Interviewer: The surface this binder covers is a mixed one: an oily patch beside acidic side chains, bordered by loops and a strand edge. It belongs to a 5-deoxy-glucuronate isomerase from Bacillota, and the binder is a nanobody. Here are the starting sequences, numbered sequentially along each chain.

Target: MTRIRQDQLFAYGYNPITTMDEAEQNTMMDFGILRLAKDQVEVDEDPKERAYLLVQGEVSFEWEGNKETARRKSCFDENPWVLHVPQGVKVKITGLAETELCVTKTTNDRSFPTKLYTAEECVSEERGKGTMRETSTRIVRTAFDYSNASYSNLVVGEVIDYPGKWSSYPPHYHPQPEIYFYKFNPENGYGFCELGDEVVKLKNNDTVKILDNVTHPQTTAPGYAMYYVWIIRHLDGNPYITPTFVPEHLWVTEPDAKIWPDKD

Starting nanobody: QVQLVESGGGLVQSGDSLRLSCTASGRTFSELNLGWYRQAPGKRRELVADIDTIGRTNYADSVKGRFTISRDNTKDTVYLQMNSLKPEDTAVYYCNAYYGREDLFYWGKGTQVTVSS

In silico complex, binder last:
Amino acid sequence: MTRIRQDQLFAYGYNPITTMDEAEQNTMMDFGILRLAKDQVEVDEDPKERAYLLVQGEVSFEWEGNKETARRKSCFDENPWVLHVPQGVKVKITGLAETELCVTKTTNDRSFPTKLYTAEECVSEERGKGTMRETSTRIVRTAFDYSNASYSNLVVGEVIDYPGKWSSYPPHYHPQPEIYFYKFNPENGYGFCELGDEVVKLKNNDTVKILDNVTHPQTTAPGYAMYYVWIIRHLDGNPYITPTFVPEHLWVTEPDAKIWPDKD
Amino acid sequence: QVQLVESGGGLVQSGDSLRLSCTASGRTFSELNLGWYRQAPGKRRELVADIDTIGRTNYADSVKGRFTISRDNTKDTVYLQMNSLKPEDTAVYYCNAYYGREDLFYWGKGTQVTVSS
């Protein structure tokens, strides 16, 4: 199943969701949730490229003699903090309050400098504004992608889908594996993700694997905003730059598109 | 706001070549992902070829080996070189630009290509 349901609160500590050693439906990424109580410490020396995205709470990051704190009250209302490290960097993470982070790891033999992307750097952008009668206009926050981190094997960002609207639209695909991790506001919200010809229901704390060039447009129910972290694993010689759009549905982007109840 | 203007369509014989051009204005061309689509009467619009911001290309199976997409960022122009044309290539050809930073799509008005047997 490419949709992984989380029915219970995450346990304190690291909660693995995907692993690089899966026999089937392998994303080429270890992905999980790190939950920390106040004063709880996690030390990570895994010999992999890693990204730590603060979803909510307050945390101290320590690496190579540096110490920085990050606070995020809401993943809906505030931009993210993301610590990005190459293999070989020891990271100490201390909860300064009840805290949740997304942790993504993958192989990367390249050396590159550790960077803490701050909320001020990960600005919110409205995408799709002025198109399709705003039915797919959404907030996107990119920490890094190929354009600013070509040495990375990851793309890391977030999207906020407005209540009742679509995201990942017009329908598109790409060969690079992708992971979505979801939150809803209010948290009892729900949505749907299309995976080719199938549809999966989405709830708070669900994870979706996007594999095998599957199309993945999605929507959230009226009244509920949908947040998702999106993470893409670049392929060797084929980094993710832009998806391929399904031509059948691109007409909605045409300047003379007639969308009911438009008159002739 | 991006404006796209196609040129180079016309009537040709089977086996001939044509080169389509599409000039873009209104936004930094090097940041656009560009493509050619075509639509025959009574058919859905289909992708012919695209070229991304770093020059990587993709082709529909029906045109591989016959058509070549290229871009010239100094002239703000994307080209489609069409060789060994067949009657089934007859369509209106549309230039498309995708600006990924804002998820915005732009379309030209199209240019007719007619291939007689």

Designer: At the start, the binder's Phe105 sits among the target's Pro170, Phe245, Leu250 and Thr253, while framework Arg44 and Arg45 form salt bridges with target Glu248 and Glu254. CDR2 lies near target Ile241, and CDR3 runs along target Arg127 and Gly128. All of this is modelled: structures and binding outcomes here are computed, and none has been measured.

Interviewer: The first step pairs Ile54Phe in CDR2 with Glu102Gly in CDR3. Can this variant out-bind the baseline?

Designer: Ile54 packs on target Ile241, and Glu102 shares a backbone-to-backbone hydrogen bond with target Gly128. The prediction is no: it falls far short. Phe54 reaches Tyr146 as well as Ile241, but Gly102 loses its hydrogen bond, and neighbouring Asp103 forms one with Gly128 instead. Glycine's flexibility may disturb the loop, though the pair doesn't show which mutation does the harm. The baseline stays as it was.

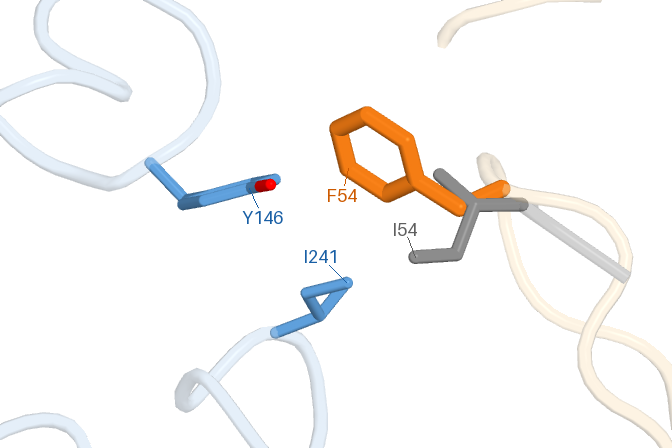
Ile54Phe beside target Tyr146 and Ile241, with the old side chain gray, the new one orange and the target's residues blue. Throughout, dashed lines are the polar contacts of just the one model drawn; only those that persist from model to model count as bonds in the text.

Interviewer: Next come Gly100Leu and Leu104Ile, both in CDR3. How do they alter the interaction?

Designer: Gly100 has only slight contact with target Arg127, and Leu104 packs on target Gly128. The predicted interaction is left essentially unaltered, so the baseline is kept. Leu100 gains a hydrogen bond from its backbone to Arg127, while Ile104 loses steady contact with the target. One plausible reading is that the gain and the loss offset each other.

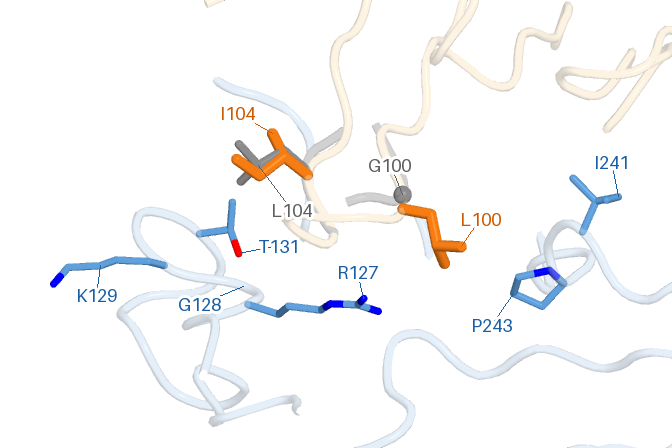
Gly100Leu and Leu104Ile near target Arg127, Gly128, Lys129, Thr131, Ile241 and Pro243.

Interviewer: The third step combines Asn58Tyr in CDR2 with Tyr98Ala in CDR3. Is this variant predicted to be the better binder?

Designer: Asn58 has no steady target contact, whereas Tyr98 packs on target Phe245. It is predicted to be much worse, and the baseline stands. Tyr58 finds no steady contact either, Ala98 loses Phe245, and the whole binder shifts in the model. Alanine is probably too small to cover Phe245.

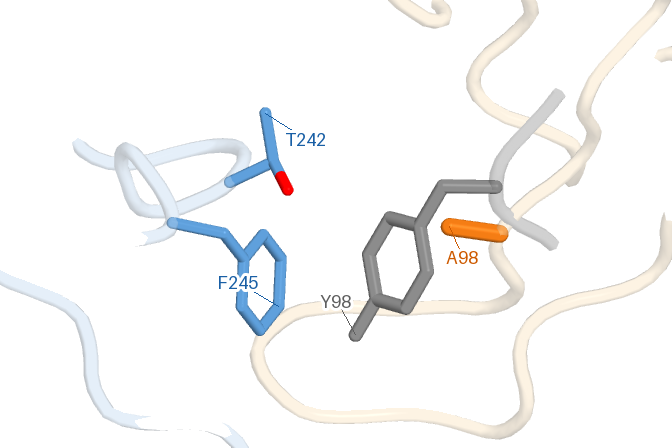
Tyr98Ala beside target Thr242 and Phe245.

Interviewer: Back in CDR2, Thr53Val and Arg56Trp go in together. Do they weaken the interaction?

Designer: Thr53 only grazes target Ile241. Arg56 hydrogen-bonds to target Asn238 and to the backbone of target Pro239. Yes, the interaction is predicted to weaken, and neither mutation is carried forward. Val53 changes little in contact, while Trp56 packs on Gly237 and Asn238 and keeps a hydrogen bond to Asn238. Losing the bond to Pro239 may contribute, as may Leu104 coming away from Gly128.

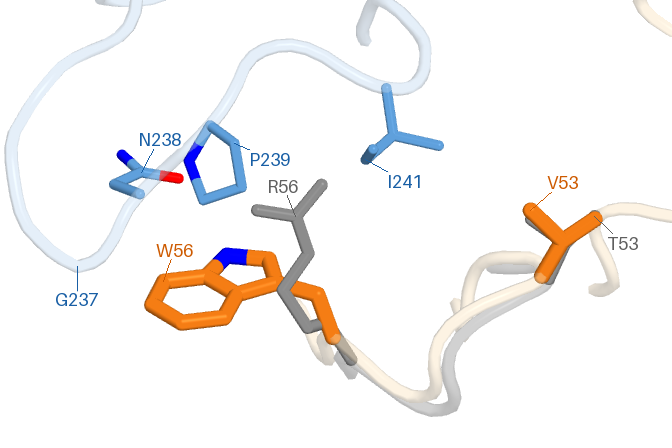
Arg56Trp and Thr53Val near target Gly237, Asn238, Pro239 and Ile241.

Interviewer: Ile54Phe returns in the fifth step, now with Arg56Glu. Would you expect this pair to destabilise the complex?

Designer: Ile54 still packs on target Ile241, and Arg56 still holds Asn238 and the Pro239 backbone. Yes, the complex is predicted to be strongly destabilised, so the baseline remains. Phe54 again touches Tyr146 and Ile241, but Glu56 has no steady contact. Glutamate reverses arginine's charge and is shorter, which may explain the lost hydrogen bonds, though the paired test can't assign the whole penalty to it.

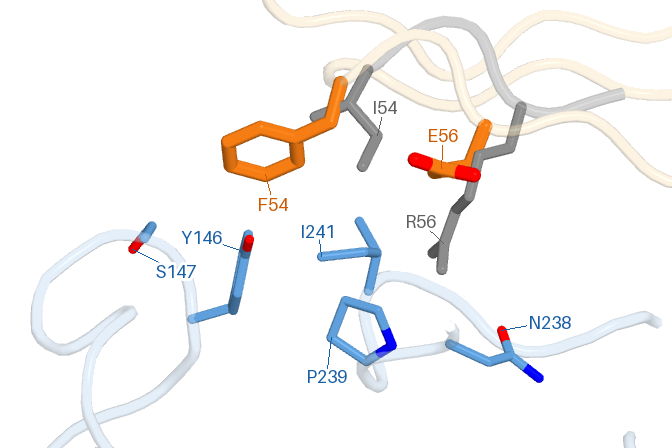
Ile54Phe and Arg56Glu near target Tyr146, Ser147, Asn238, Pro239 and Ile241.

Interviewer: Now Tyr98His and Asp103Pro, both in CDR3. Can they out-bind the baseline?

Designer: Tyr98 packs on target Phe245. Asp103 packs on target Arg127 and forms a salt bridge with target Arg138. No, the pair is predicted to fall short, and the baseline is unchanged. His98 keeps Phe245, and Pro103 packs on Arg127, Gly128 and Met132, but the salt bridge goes, along with the backbone hydrogen bonds of Arg101 and Glu102. Proline's rigidity may be reshaping the loop.

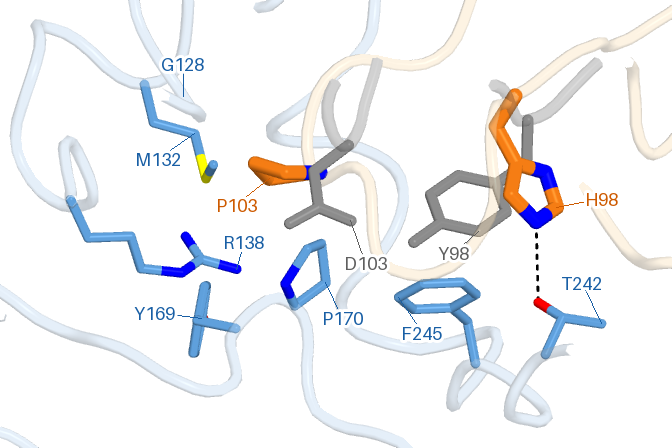
Asp103Pro and Tyr98His near target Gly128, Met132, Arg138, Tyr169, Pro170, Thr242 and Phe245.

Interviewer: The seventh step joins Asn58Lys with Asp103Gly. How does that alter the interaction?

Designer: Asn58 has no steady target contact, and Asp103 still has its packing on Arg127 and its salt bridge with Arg138. The interaction is predicted to be enhanced, so both mutations enter the baseline. Lys58 packs on target Thr244 and hydrogen-bonds to it, and Arg101 moves to target Glu125. Gly103 gives up the salt bridge and only grazes Arg127 and Gly128. The longer, polar lysine may help by reaching Thr244; the contacts don't show why losing the salt bridge costs so little.

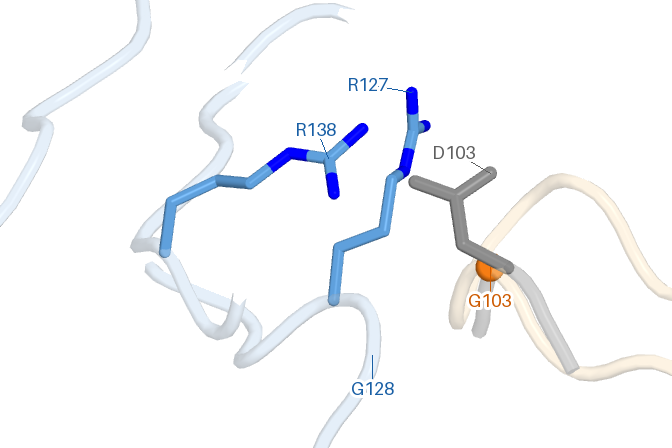
Asp103Gly near target Arg127, Gly128 and Arg138.

Interviewer: With Lys58 and Gly103 in place, Tyr98Ile and Arg101Leu are next. Is this predicted to be the better binder?

Designer: Tyr98 packs on target Phe245, and Arg101 now packs on target Glu125 and forms a salt bridge with it. No, it is predicted to be comparable, and the baseline holds. Ile98 keeps Phe245. Leu101 swaps Glu125 for Asp145, Trp230 and Tyr240, while Lys58 loses Thr244. New oily contact may be compensating for the lost charge pairing.

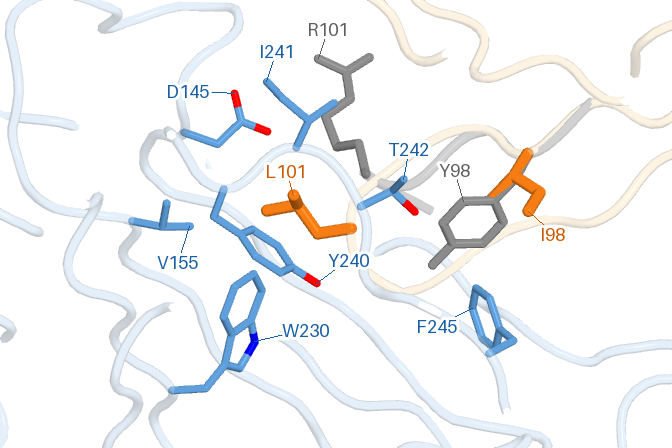
Arg101Leu and Tyr98Ile near target Asp145, Val155, Trp230, Tyr240, Ile241, Thr242 and Phe245, with the old binder laid onto the new pose.

Interviewer: What about Asn33Leu in CDR1 with Phe105Arg in CDR3? Does the pair weaken the interaction?

Designer: Asn33 packs on target Thr242, and Phe105 sits against Pro170, Phe245, Leu250 and Thr253. Yes, it is predicted to weaken, and the baseline stays. Leu33 keeps Thr242; Arg105 keeps Phe245, Leu250 and Thr253 but loses Pro170. A charged side chain probably suits this largely oily site poorly.

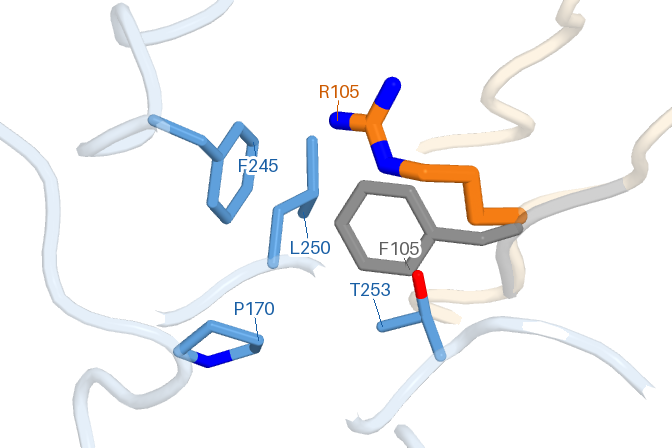
Phe105Arg near target Pro170, Phe245, Leu250 and Thr253.

Interviewer: The tenth step makes Arg56Phe and turns position 103 back with Gly103Asp. Would you expect that to destabilise the complex?

Designer: Arg56 hydrogen-bonds to Asn238 and the Pro239 backbone and packs on Pro239; Gly103 only grazes Arg127 and Gly128. No, predicted stability stays about the same, so Arg56 and Gly103 are retained. Phe56 keeps only the packing on Pro239, while Asp103 regains Arg127 and the salt bridge with Arg138. That exchange may balance out, but the pair doesn't separate the two effects.

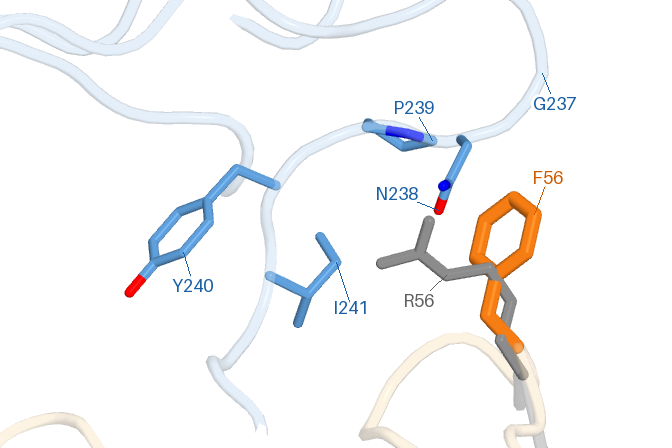
Arg56Phe near target Gly237, Asn238, Pro239, Tyr240 and Ile241.

Interviewer: Then Arg56Lys comes with Phe105Met. Can that variant out-bind the baseline?

Designer: Arg56 has the same contacts with Asn238 and Pro239, and Phe105 the same oily site. No, it is predicted to fall far short, and the baseline is kept. Lys56 retains only the hydrogen bond to Asn238, Met105 loses Pro170 and Thr253, and the binder shifts. Methionine is oily but lacks an aromatic ring, which may matter here; the lysine could also contribute.

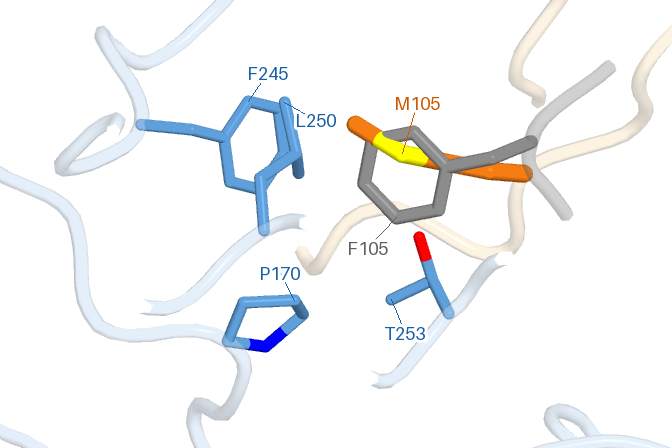
Phe105Met near target Pro170, Phe245, Leu250 and Thr253.

Interviewer: How do Asp52Gly in CDR2 and Tyr98Trp in CDR3 alter the interaction?

Designer: Asp52 packs on target Ile241, and Tyr98 on target Phe245. The interaction is predicted to be greatly diminished, leaving the baseline in place. Gly52 merely grazes Ile241 and Thr242. Trp98 packs on both Thr242 and Phe245, yet the binder shifts and Arg56 loses the Pro239 backbone. Tryptophan's bulk may fit badly, but the missing Asp52 side chain is an equally open explanation.

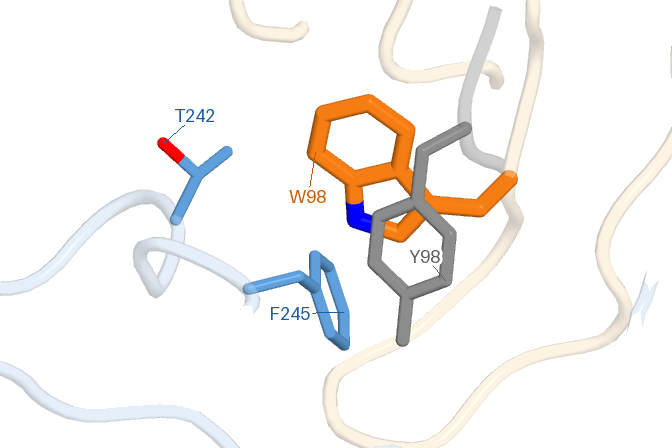
Tyr98Trp beside target Thr242 and Phe245.

Interviewer: The thirteenth step is Glu102Trp with Phe105Thr. Is it predicted to be the better binder?

Designer: Glu102 shares its backbone hydrogen bond with Gly128, and Phe105 fills the oily site. No, it is predicted to be far worse, and the baseline stands. The model can't place this variant reliably, so its new contacts can't be read. Small, polar threonine is a likely poor substitute for phenylalanine, though Trp102 may share the blame.

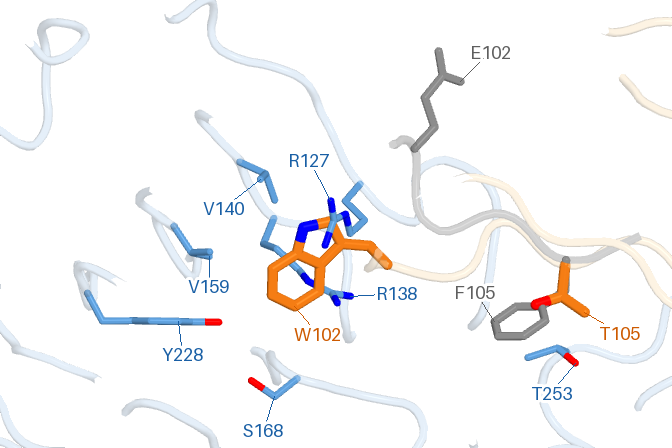
Glu102Trp and Phe105Thr, laid onto the earlier design's pose, near target Arg127, Arg138, Val140, Val159, Ser168, Tyr228 and Thr253.

Interviewer: And Ile54Phe with Arg56Phe, both in CDR2? Do they weaken the interaction?

Designer: Ile54 packs on target Tyr146 and Ile241 in this baseline, and Arg56 holds Asn238 and Pro239. No, the interaction is predicted to tighten, and both mutations are carried forward. Phe54 adds Ser147 to its contacts, while Phe56 keeps Pro239 without the hydrogen bonds. Lys58 also loses its hydrogen bond to Thr244. Broader aromatic packing may outweigh the lost polar contacts, but the pair must share the credit.

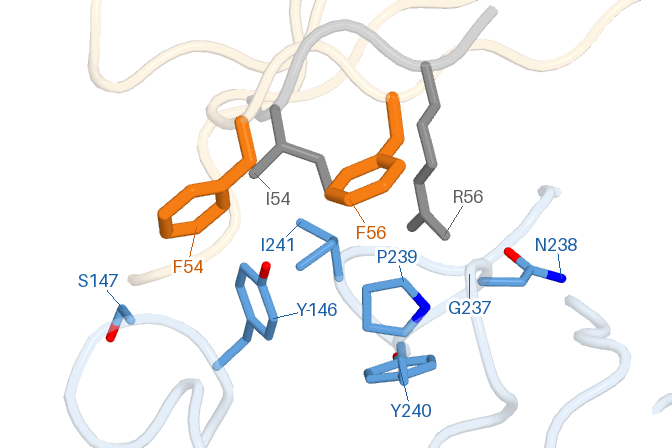
Arg56Phe and Ile54Phe near target Tyr146, Ser147, Gly237, Asn238, Pro239, Tyr240 and Ile241.

Interviewer: So which design finishes as the overall best?

Designer: The one from that last step, carrying Ile54Phe, Arg56Phe, Asn58Lys and Asp103Gly. It is predicted to bind far better than the starting nanobody.

Final nanobody: QVQLVESGGGLVQSGDSLRLSCTASGRTFSELNLGWYRQAPGKRRELVADIDTFGFTKYADSVKGRFTISRDNTKDTVYLQMNSLKPEDTAVYYCNAYYGREGLFYWGKGTQVTVSS

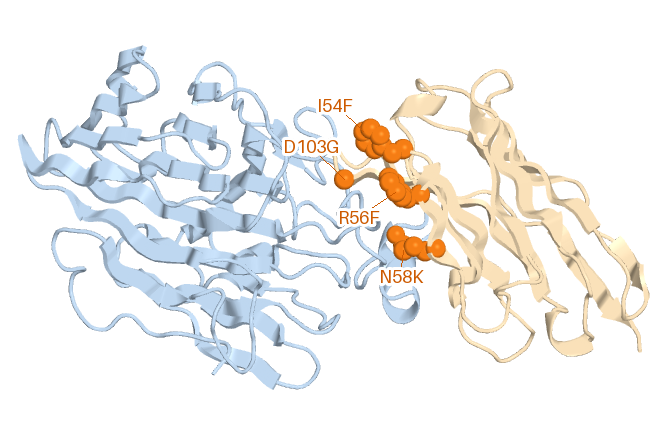
The whole final complex, with the target pale blue, the binder pale orange and the side chains that differ from the start shown as orange spheres.

Interviewer: What does this target want from a binder?

Designer: The predictions favor keeping phenylalanine at 105, against target Phe245 and Leu250: arginine, methionine and threonine there all come in losing pairs. At 98 they favor a side chain that covers Phe245. Tyrosine serves well and isoleucine appears tolerable, alanine looks too small, and histidine and tryptophan remain uncertain because their partners also changed.

In CDR2, aromatic residues at 54 and 56 are favored together, over Tyr146, Ile241 and Pro239. Phe54 also appears in two losing pairs, so it is no guarantee by itself, and glutamate at 56 looks unwise. Lysine at 58 is promising, though it arrived with Gly103. Position 103 tolerates glycine, while proline is doubtful.

Keep Glu102, whose backbone pairs with Gly128, since both pairs that replace it lose badly. Arg44 and Arg45 are never varied, but their positive charges suit target Glu248 and Glu254, so retaining them is sensible.